Side-chain chemistry in a nanobody designed against translation initiation factor 6

The target was translation initiation factor 6, a protein that binds the large ribosomal subunit.

Target sequence: MQKAEKGIPVPVEKFDLDGNPYIGVFLNANDKVLLIPERLSDNAAESIEKALNVEVLYFYPGTRLLGSLLAMNNAGILFSEYIRDSVSDEFLREVEERGMRVGFLEDKLTALGNNILLNNKKALLHPGYGRRSIKFIEDTLDVETAVGTIAGIKVTGSVGVVTDKGLLVHPKLTSREEEALEEFFCLSPVKVTVNFGSPFVGAAVVANNRGALVGSKSTGIEMGKVEDGLNIL

Starting nanobody: QVQLVETGGGLVQPGGSLKLSCAASGSTISNWAVGWYRQAPGKQRELVATMLSDDYTLSEDSVKGRFTISRDNAKNTVYLQMNSLKPEDTAVYYCNAYDLEHAPEEYWGQGTQVTVSS

Computed backbone of the complex, before any changes:
Amino acid sequence: MQKAEKGIPVPVEKFDLDGNPYIGVFLNANDKVLLIPERLSDNAAESIEKALNVEVLYFYPGTRLLGSLLAMNNAGILFSEYIRDSVSDEFLREVEERGMRVGFLEDKLTALGNNILLNNKKALLHPGYGRRSIKFIEDTLDVETAVGTIAGIKVTGSVGVVTDKGLLVHPKLTSREEEALEEFFCLSPVKVTVNFGSPFVGAAVVANNRGALVGSKSTGIEMGKVEDGLNIL
Amino acid sequence: QVQLVETGGGLVQPGGSLKLSCAASGSTISNWAVGWYRQAPGKQRELVATMLSDDYTLSEDSVKGRFTISRDNAKNTVYLQMNSLKPEDTAVYYCNAYDLEHAPEEYWGQGTQVTVSS
Repeated sequence: MQKAEKGIPVPVEKFDLDGNPYIGVFLNANDKVLLIPERLSDNAAESIEKALNVEVLYFYPGTRLLGSLLAMNNAGILFSEYIRDSVSDEFLREVEERGMRVGFLEDKLTALGNNILLNNKKALLHPGYGRRSIKFIEDTLDVETAVGTIAGIKVTGSVGVVTDKGLLVHPKLTSREEEALEEFFCLSPVKVTVNFGSPFVGAAVVANNRGALVGSKSTGIEMGKVEDGLNIL
Repeated sequence: QVQLVETGGGLVQPGGSLKLSCAASGSTISNWAVGWYRQAPGKQRELVATMLSDDYTLSEDSVKGRFTISRDNAKNTVYLQMNSLKPEDTAVYYCNAYDLEHAPEEYWGQGTQVTVSS
């Protein structure tokens, strides 16, 4: 099969967890694994494989909200310190065997996935993180950082999605924010909605460099904009 | 300790209306994600409506146009307005909430029964 003349369709699959289409709240993924807090149905497993092409690891640290709780890229996984006792040595070994660093951040801003918008090179942080936390984030995830907002919203990971190939943002991104993000990430921000008009794109999309799962209430137009904005080929 | 308490359930005829309330205590939930779920006998709990911000709501297809989620931040309360009720809406309705910036744990109410029968 030759793709030289025409892009091969990249799988962007609709998904929900227990009927909830805000899947970015519950799931977290990189190019190596997807973390899921519940047992998979056969349909869910197929969708994950088709879209993301990653191994699935079950992980339940006392909450289902893994997308909101954790920050993860290919270099590492960042947990909040308050869940340390809920993370088994076996799970940590599985993560480390895949070449990922492990860090436990002590900070009041514990919803790391909501507060950190990251790919494998850069992270845009909630402005409330101080210098010690910023350094720890940089060292664990092997990223350069900036602090900022998207549409004035501090939970950058909830209102954006970034991979190494593309950047999706809340549709009310300001011109100043757009210029700053484009300079920082070296990616052109694409304004989208998901789940039939929701601007919380990070809460509804789970993406890696290969593909995306998108909340099940998203329209065909919204799905197409996600695919285009992430440059999934 | 965040507590969510649902009220407003009851017995109603088909075509009727109810308004459910979910009062929160122990923390202000004005910036939280909130939602309503329901569980009919013998079925799994399903999302009915959710709101990540005051400007954007999402409803399940079977209730779209009939149910509306809202909140009153001054009263620390979430609502579900239920119109044109049908027998298949019979269920226990649960309020759900979680903080977007801190301790991402889901909080649930105890539930309130809604019964739609002629």

The site consisted mostly of target loops, including those around Tyr22, Arg64, Thr110 and Phe200, with a few helical residues. The nanobody met it with its CDR2 and CDR3 loops and part of its framework. Numbering is sequential along each chain, without an antibody scheme. All structures and binding outcomes here were computed, not measured. Each variant was compared with the parent sequence, the best design up to that point.

The CDR3 substitution E105D was predicted to diminish binding. Glu105 had only grazed the target's Thr63 and Leu65, whereas the shorter aspartate hydrogen bonded to its Tyr82. However, the binder's neighboring Pro104 lost its packing against target Leu65, Ser68 and Ala111, which may have outweighed the new bond.

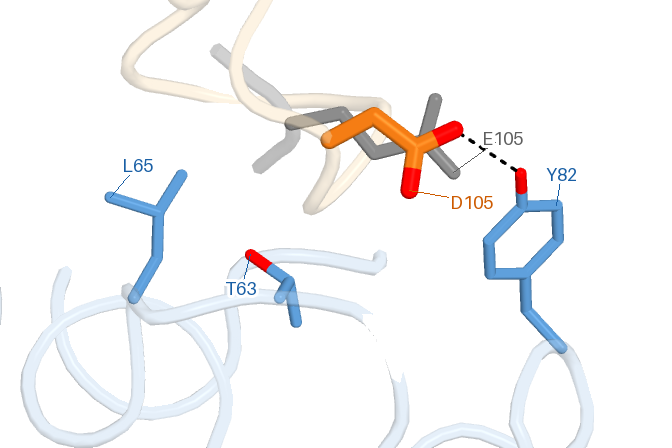
E105D, with the old side chain in gray, the new one in orange, and target Thr63, Leu65 and Tyr82 in blue. These views use one predicted model apiece and draw its polar contacts as dashes; some don't hold up in repeat predictions, and the text doesn't count them.

P104V, one position earlier, was favored by the calculation. Valine gave up proline's backbone hydrogen bond to target Thr63 and its packing on Leu65, Ser68 and Ala111, but kept Leu69 and reached Ile83 and Thr110. A branched hydrophobic side chain may have fitted these neighbors better than the rigid ring. The binder's Tyr56 also gained hydrogen bonds to the target backbone at Asn195 and Phe196. This variant became the parent sequence.

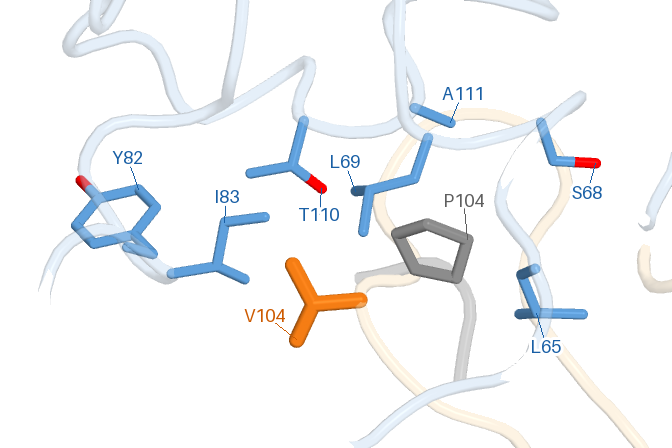
P104V among target Leu65, Ser68, Leu69, Ile83, Thr110 and Ala111.

Combining S59P in CDR2 with L100Y in CDR3 gave a large predicted loss. Tyr100 kept leucine's backbone bond to target Asn114 and added packing on Val155 and Phe200, while Pro59 lost serine's faint contact with target Lys217. Elsewhere, hydrogen bonds from the binder's Tyr37 and His102 to target Arg64 and Thr110, respectively, disappeared. Neither substitution was tested alone, so the cause remained open.

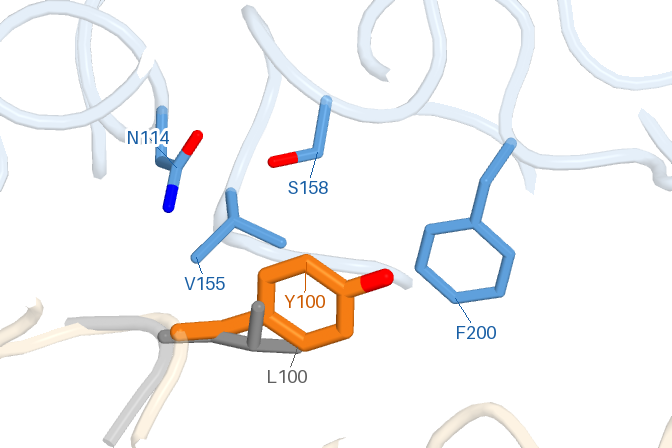
L100Y beside target Asn114, Val155 and Phe200.

The calculation disfavored Y98D in CDR3. The tyrosine had rested on the target's Val25 and Leu65, but aspartate hardly reached Val25. A small, charged group was probably a poor cover for these hydrophobic side chains.

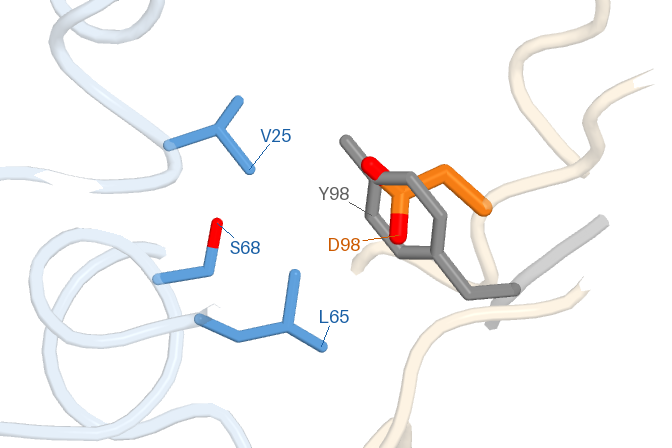
Y98D near target Val25 and Leu65.

Y56S in CDR2 and E101W in CDR3 together were predicted to diminish binding sharply. Serine lost tyrosine's hydrogen bonds and its packing along target Gly197, Ser198 and Pro199. Glu101 had bonded through its backbone to target Thr110, Ala111 and Asn115, and through its side chain to His126. Tryptophan instead lay against the target's Ile153, Val155 and Phe200. Two sets of contacts were lost at once, and their costs could not be separated.

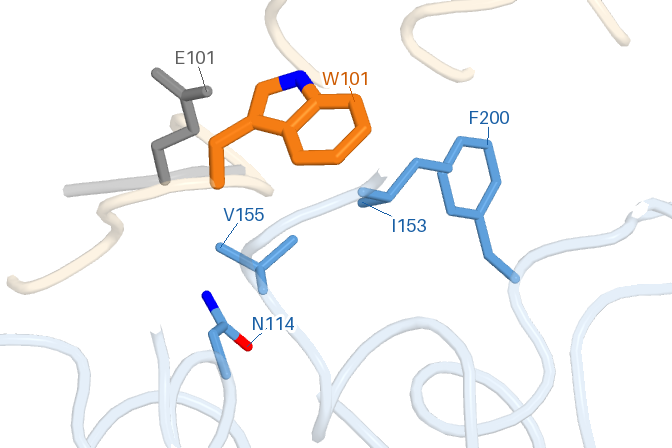
E101W with target Ile153, Val155 and Phe200, the old binder superimposed on the new pose.

The charge reversal E106K in CDR3 was strongly disfavored by the calculation. Glu106 had formed a salt bridge with target Arg64 and packed against it and Leu65. With lysine, the complex could not be modeled reliably, so repulsion from the arginine was only a plausible explanation.

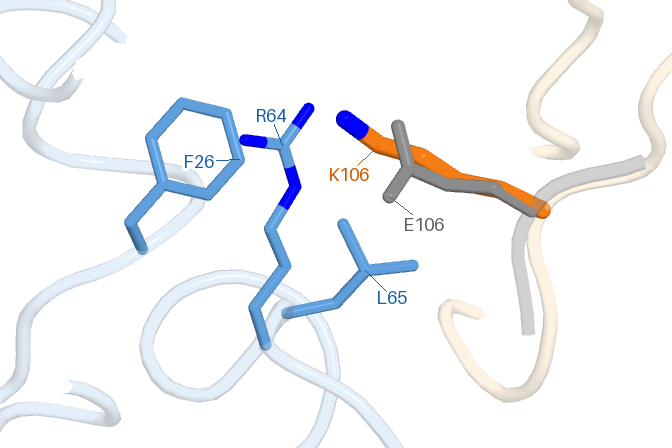
E106K superimposed on the earlier design's pose, near target Arg64 and Leu65.

E106Q also brought a large predicted loss. Glutamine has nearly the shape of glutamate and still packed on target Leu65, but the salt bridge was gone, as was the bond from the binder's Tyr37 to target Arg64. Together, the two variants suggested that position 106 needed its negative charge.

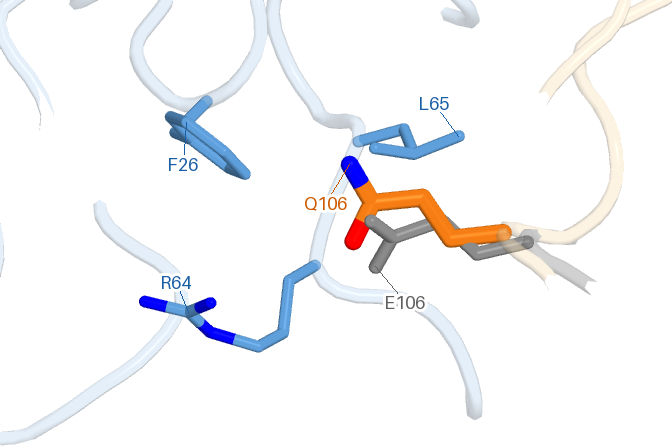
E106Q beside target Arg64 and Leu65.

For Y56W, the calculation predicted a loss. Tryptophan covered the same target stretch, Gly197 to Pro199, without tyrosine's bonds to the backbone of Asn195 and Phe196. The larger ring reached no new partners, and its bulk may have suited this loop less well.

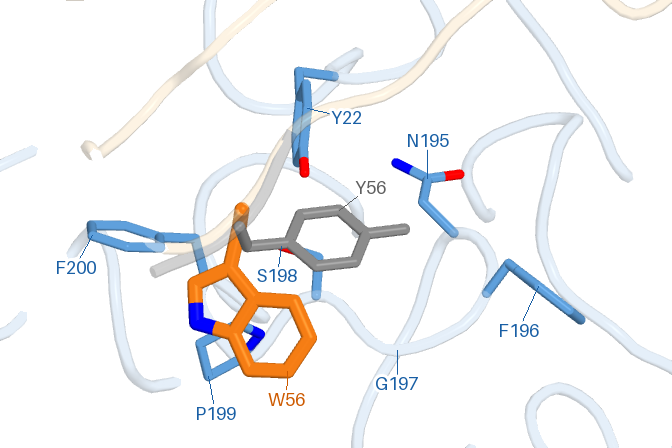
Y56W along target Asn195 to Phe200.

Pairing L58Y in CDR2 with E105Q left predicted binding essentially unchanged, and the parent sequence was retained. Tyr58 kept leucine's packing on target Pro21 and Tyr22 and exchanged Asn195 for Lys217. Gln105, like glutamate, only skimmed target Thr63 and Leu65. Both substitutions may have been tolerated, or their effects may have canceled.

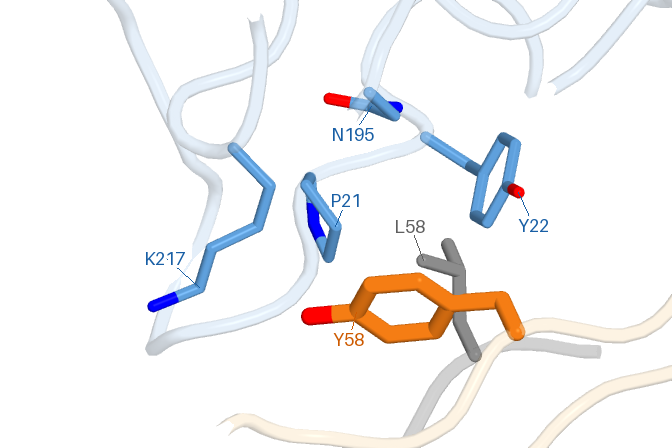
L58Y with target Pro21, Tyr22, Asn195 and Lys217.

L52G in CDR2 was disfavored by the calculation. Leucine had packed against two target aromatic rings, Tyr22 and Phe200, and glycine held no lasting contact. The binder's adjacent Ser53 also came away from target Phe200. Removing the side chain probably left this hydrophobic patch poorly covered.

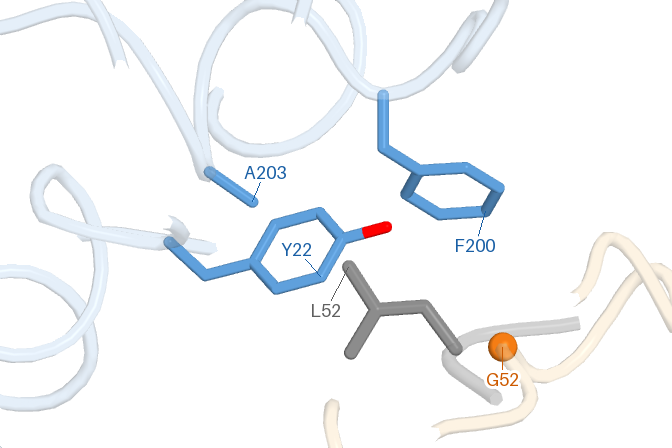
L52G near target Tyr22 and Phe200.

A large predicted loss followed E101P. Proline preserved the backbone bonds to target Thr110, Ala111 and Asn115 and packed on Val155, but lost both the hydrogen bond and the packing with His126. Backbone pairing alone thus seemed insufficient, although proline's rigidity could also have contributed.

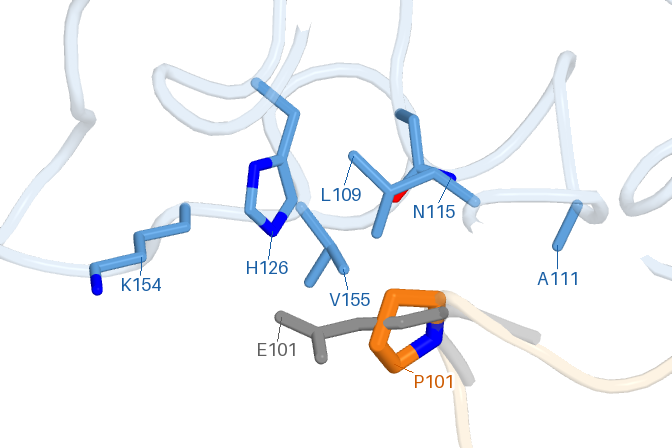
E101P with target Ala111, Asn115, His126 and Val155.

L58M was predicted to diminish binding. Methionine touched target Pro21, Asn195 and Lys217 but no longer Tyr22. Both leucine and tyrosine at this position had reached that ring, so its loss was a possible cause.

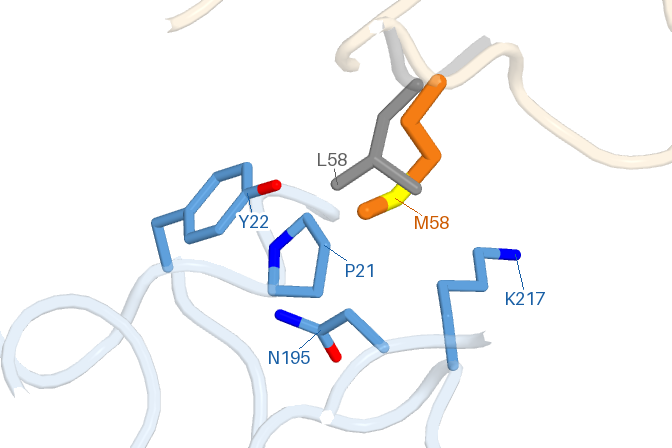
L58M among target Pro21, Tyr22, Asn195 and Lys217.

The calculation favored H102R in CDR3. Arginine kept the backbone bond to target Thr110, while packing on target Leu109 passed from the binder's His102 to its Glu101. No new salt bridge appeared, and the contacts did not explain the predicted gain. Arg102 joined Val104 in the parent sequence.

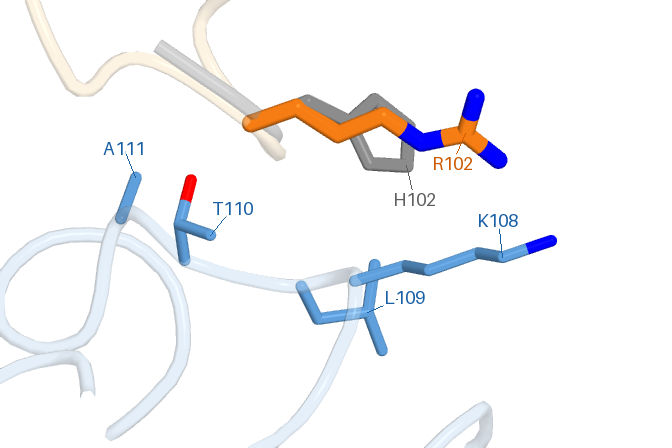
H102R beside target Lys108, Leu109, Thr110 and Ala111.

E101K was predicted to diminish binding greatly. Lysine made only glancing contact with target Thr110 and Ala111, losing glutamate's backbone bonds and its hold on His126. The binder's Ala103 gained packing on target Ser68, Leu69 and Ala111, suggesting that the loop had shifted. The tryptophan, proline and lysine variants all lacked the bond to target His126, which pointed to a role for the glutamate side chain.

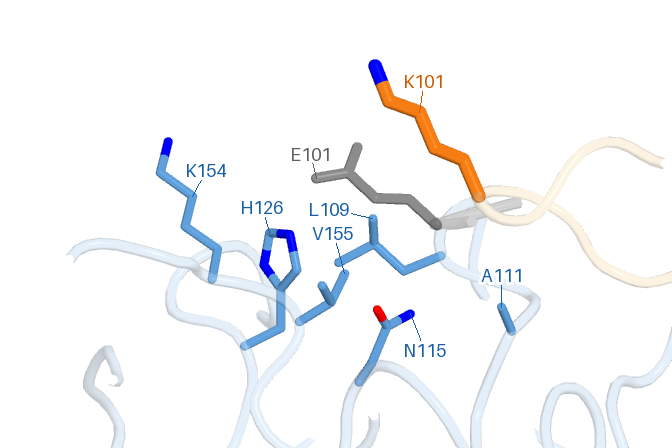
E101K with target Ala111, Asn115 and His126.

Y56F together with E105D produced a predicted gain. In this parent sequence, Tyr56 no longer hydrogen bonded to the target, and phenylalanine preserved its packing on target Gly197 to Pro199. Asp105 turned glutamate's marginal contact into packing and a hydrogen bond with target Thr63. E105D alone had been disfavored in the starting sequence, so its effect may have depended on its neighbors, or Phe56 may have compensated for it. Both substitutions were carried forward.

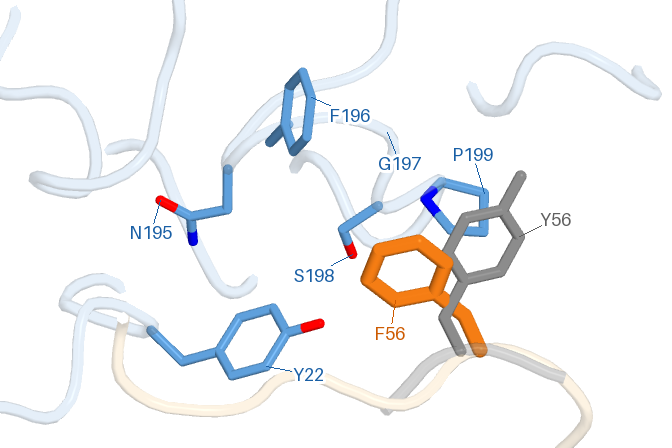
Y56F against target Gly197, Ser198 and Pro199.

L58P combined with A103I in CDR3 was strongly disfavored by the calculation. Pro58 touched target Ser198 but abandoned Pro21, Tyr22, Asn195 and Lys217. Ile103 kept alanine's backbone bond to target Thr110 and added packing on Leu65 and Ser68, while the binder's Val104 and Asp105 each lost a packing contact. Either substitution, or both, could have been responsible.

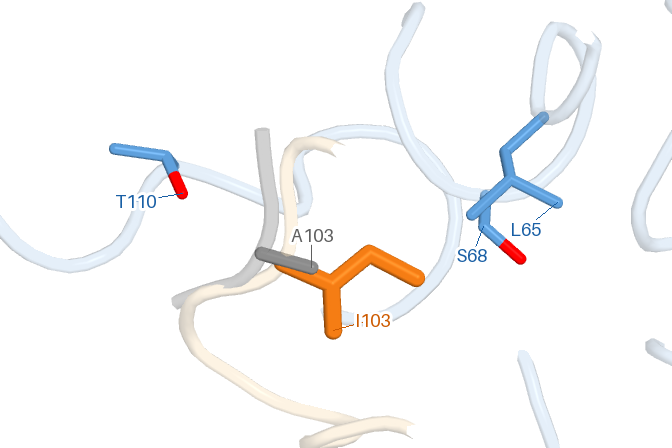
A103I near target Leu65, Ser68 and Thr110.

The best design overall carried Y56F, H102R, P104V and E105D. It had a confidently modeled interface and a large predicted gain over the start.

Final nanobody: QVQLVETGGGLVQPGGSLKLSCAASGSTISNWAVGWYRQAPGKQRELVATMLSDDFTLSEDSVKGRFTISRDNAKNTVYLQMNSLKPEDTAVYYCNAYDLERAVDEYWGQGTQVTVSS

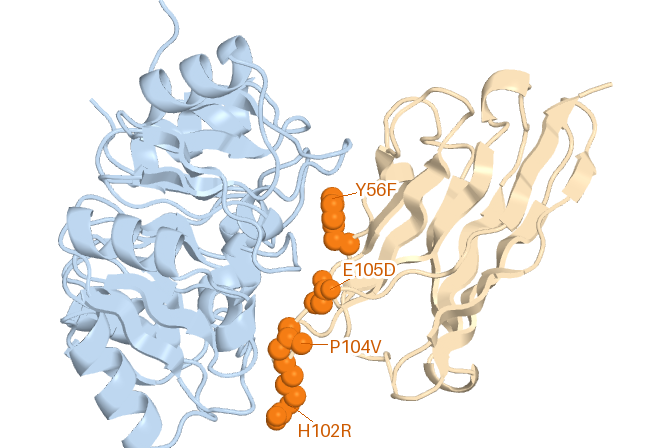
The final complex, with the target in pale blue, the binder in pale orange and the substituted side chains as orange spheres.

Against this target, the predictions favored a CDR3 anchored by two glutamates: Glu101 at target His126, within a stretch bonding through its backbone to Thr110, Ala111, Asn114 and Asn115, and Glu106 opposite target Arg64. They also favored valine at binder position 104, arginine at 102 and an aromatic ring at 98 over target Leu65. In CDR2, they favored leucines at 52 and 58 around target Tyr22, and a single aromatic ring at 56 along target Gly197 to Pro199, with Phe56 and Asp105 supported only as a pair. The changes to avoid, by these predictions, were replacing either anchoring glutamate, shrinking the side chains at 52 or 98, enlarging the ring at 56, and accepting new packing at the cost of established polar anchors.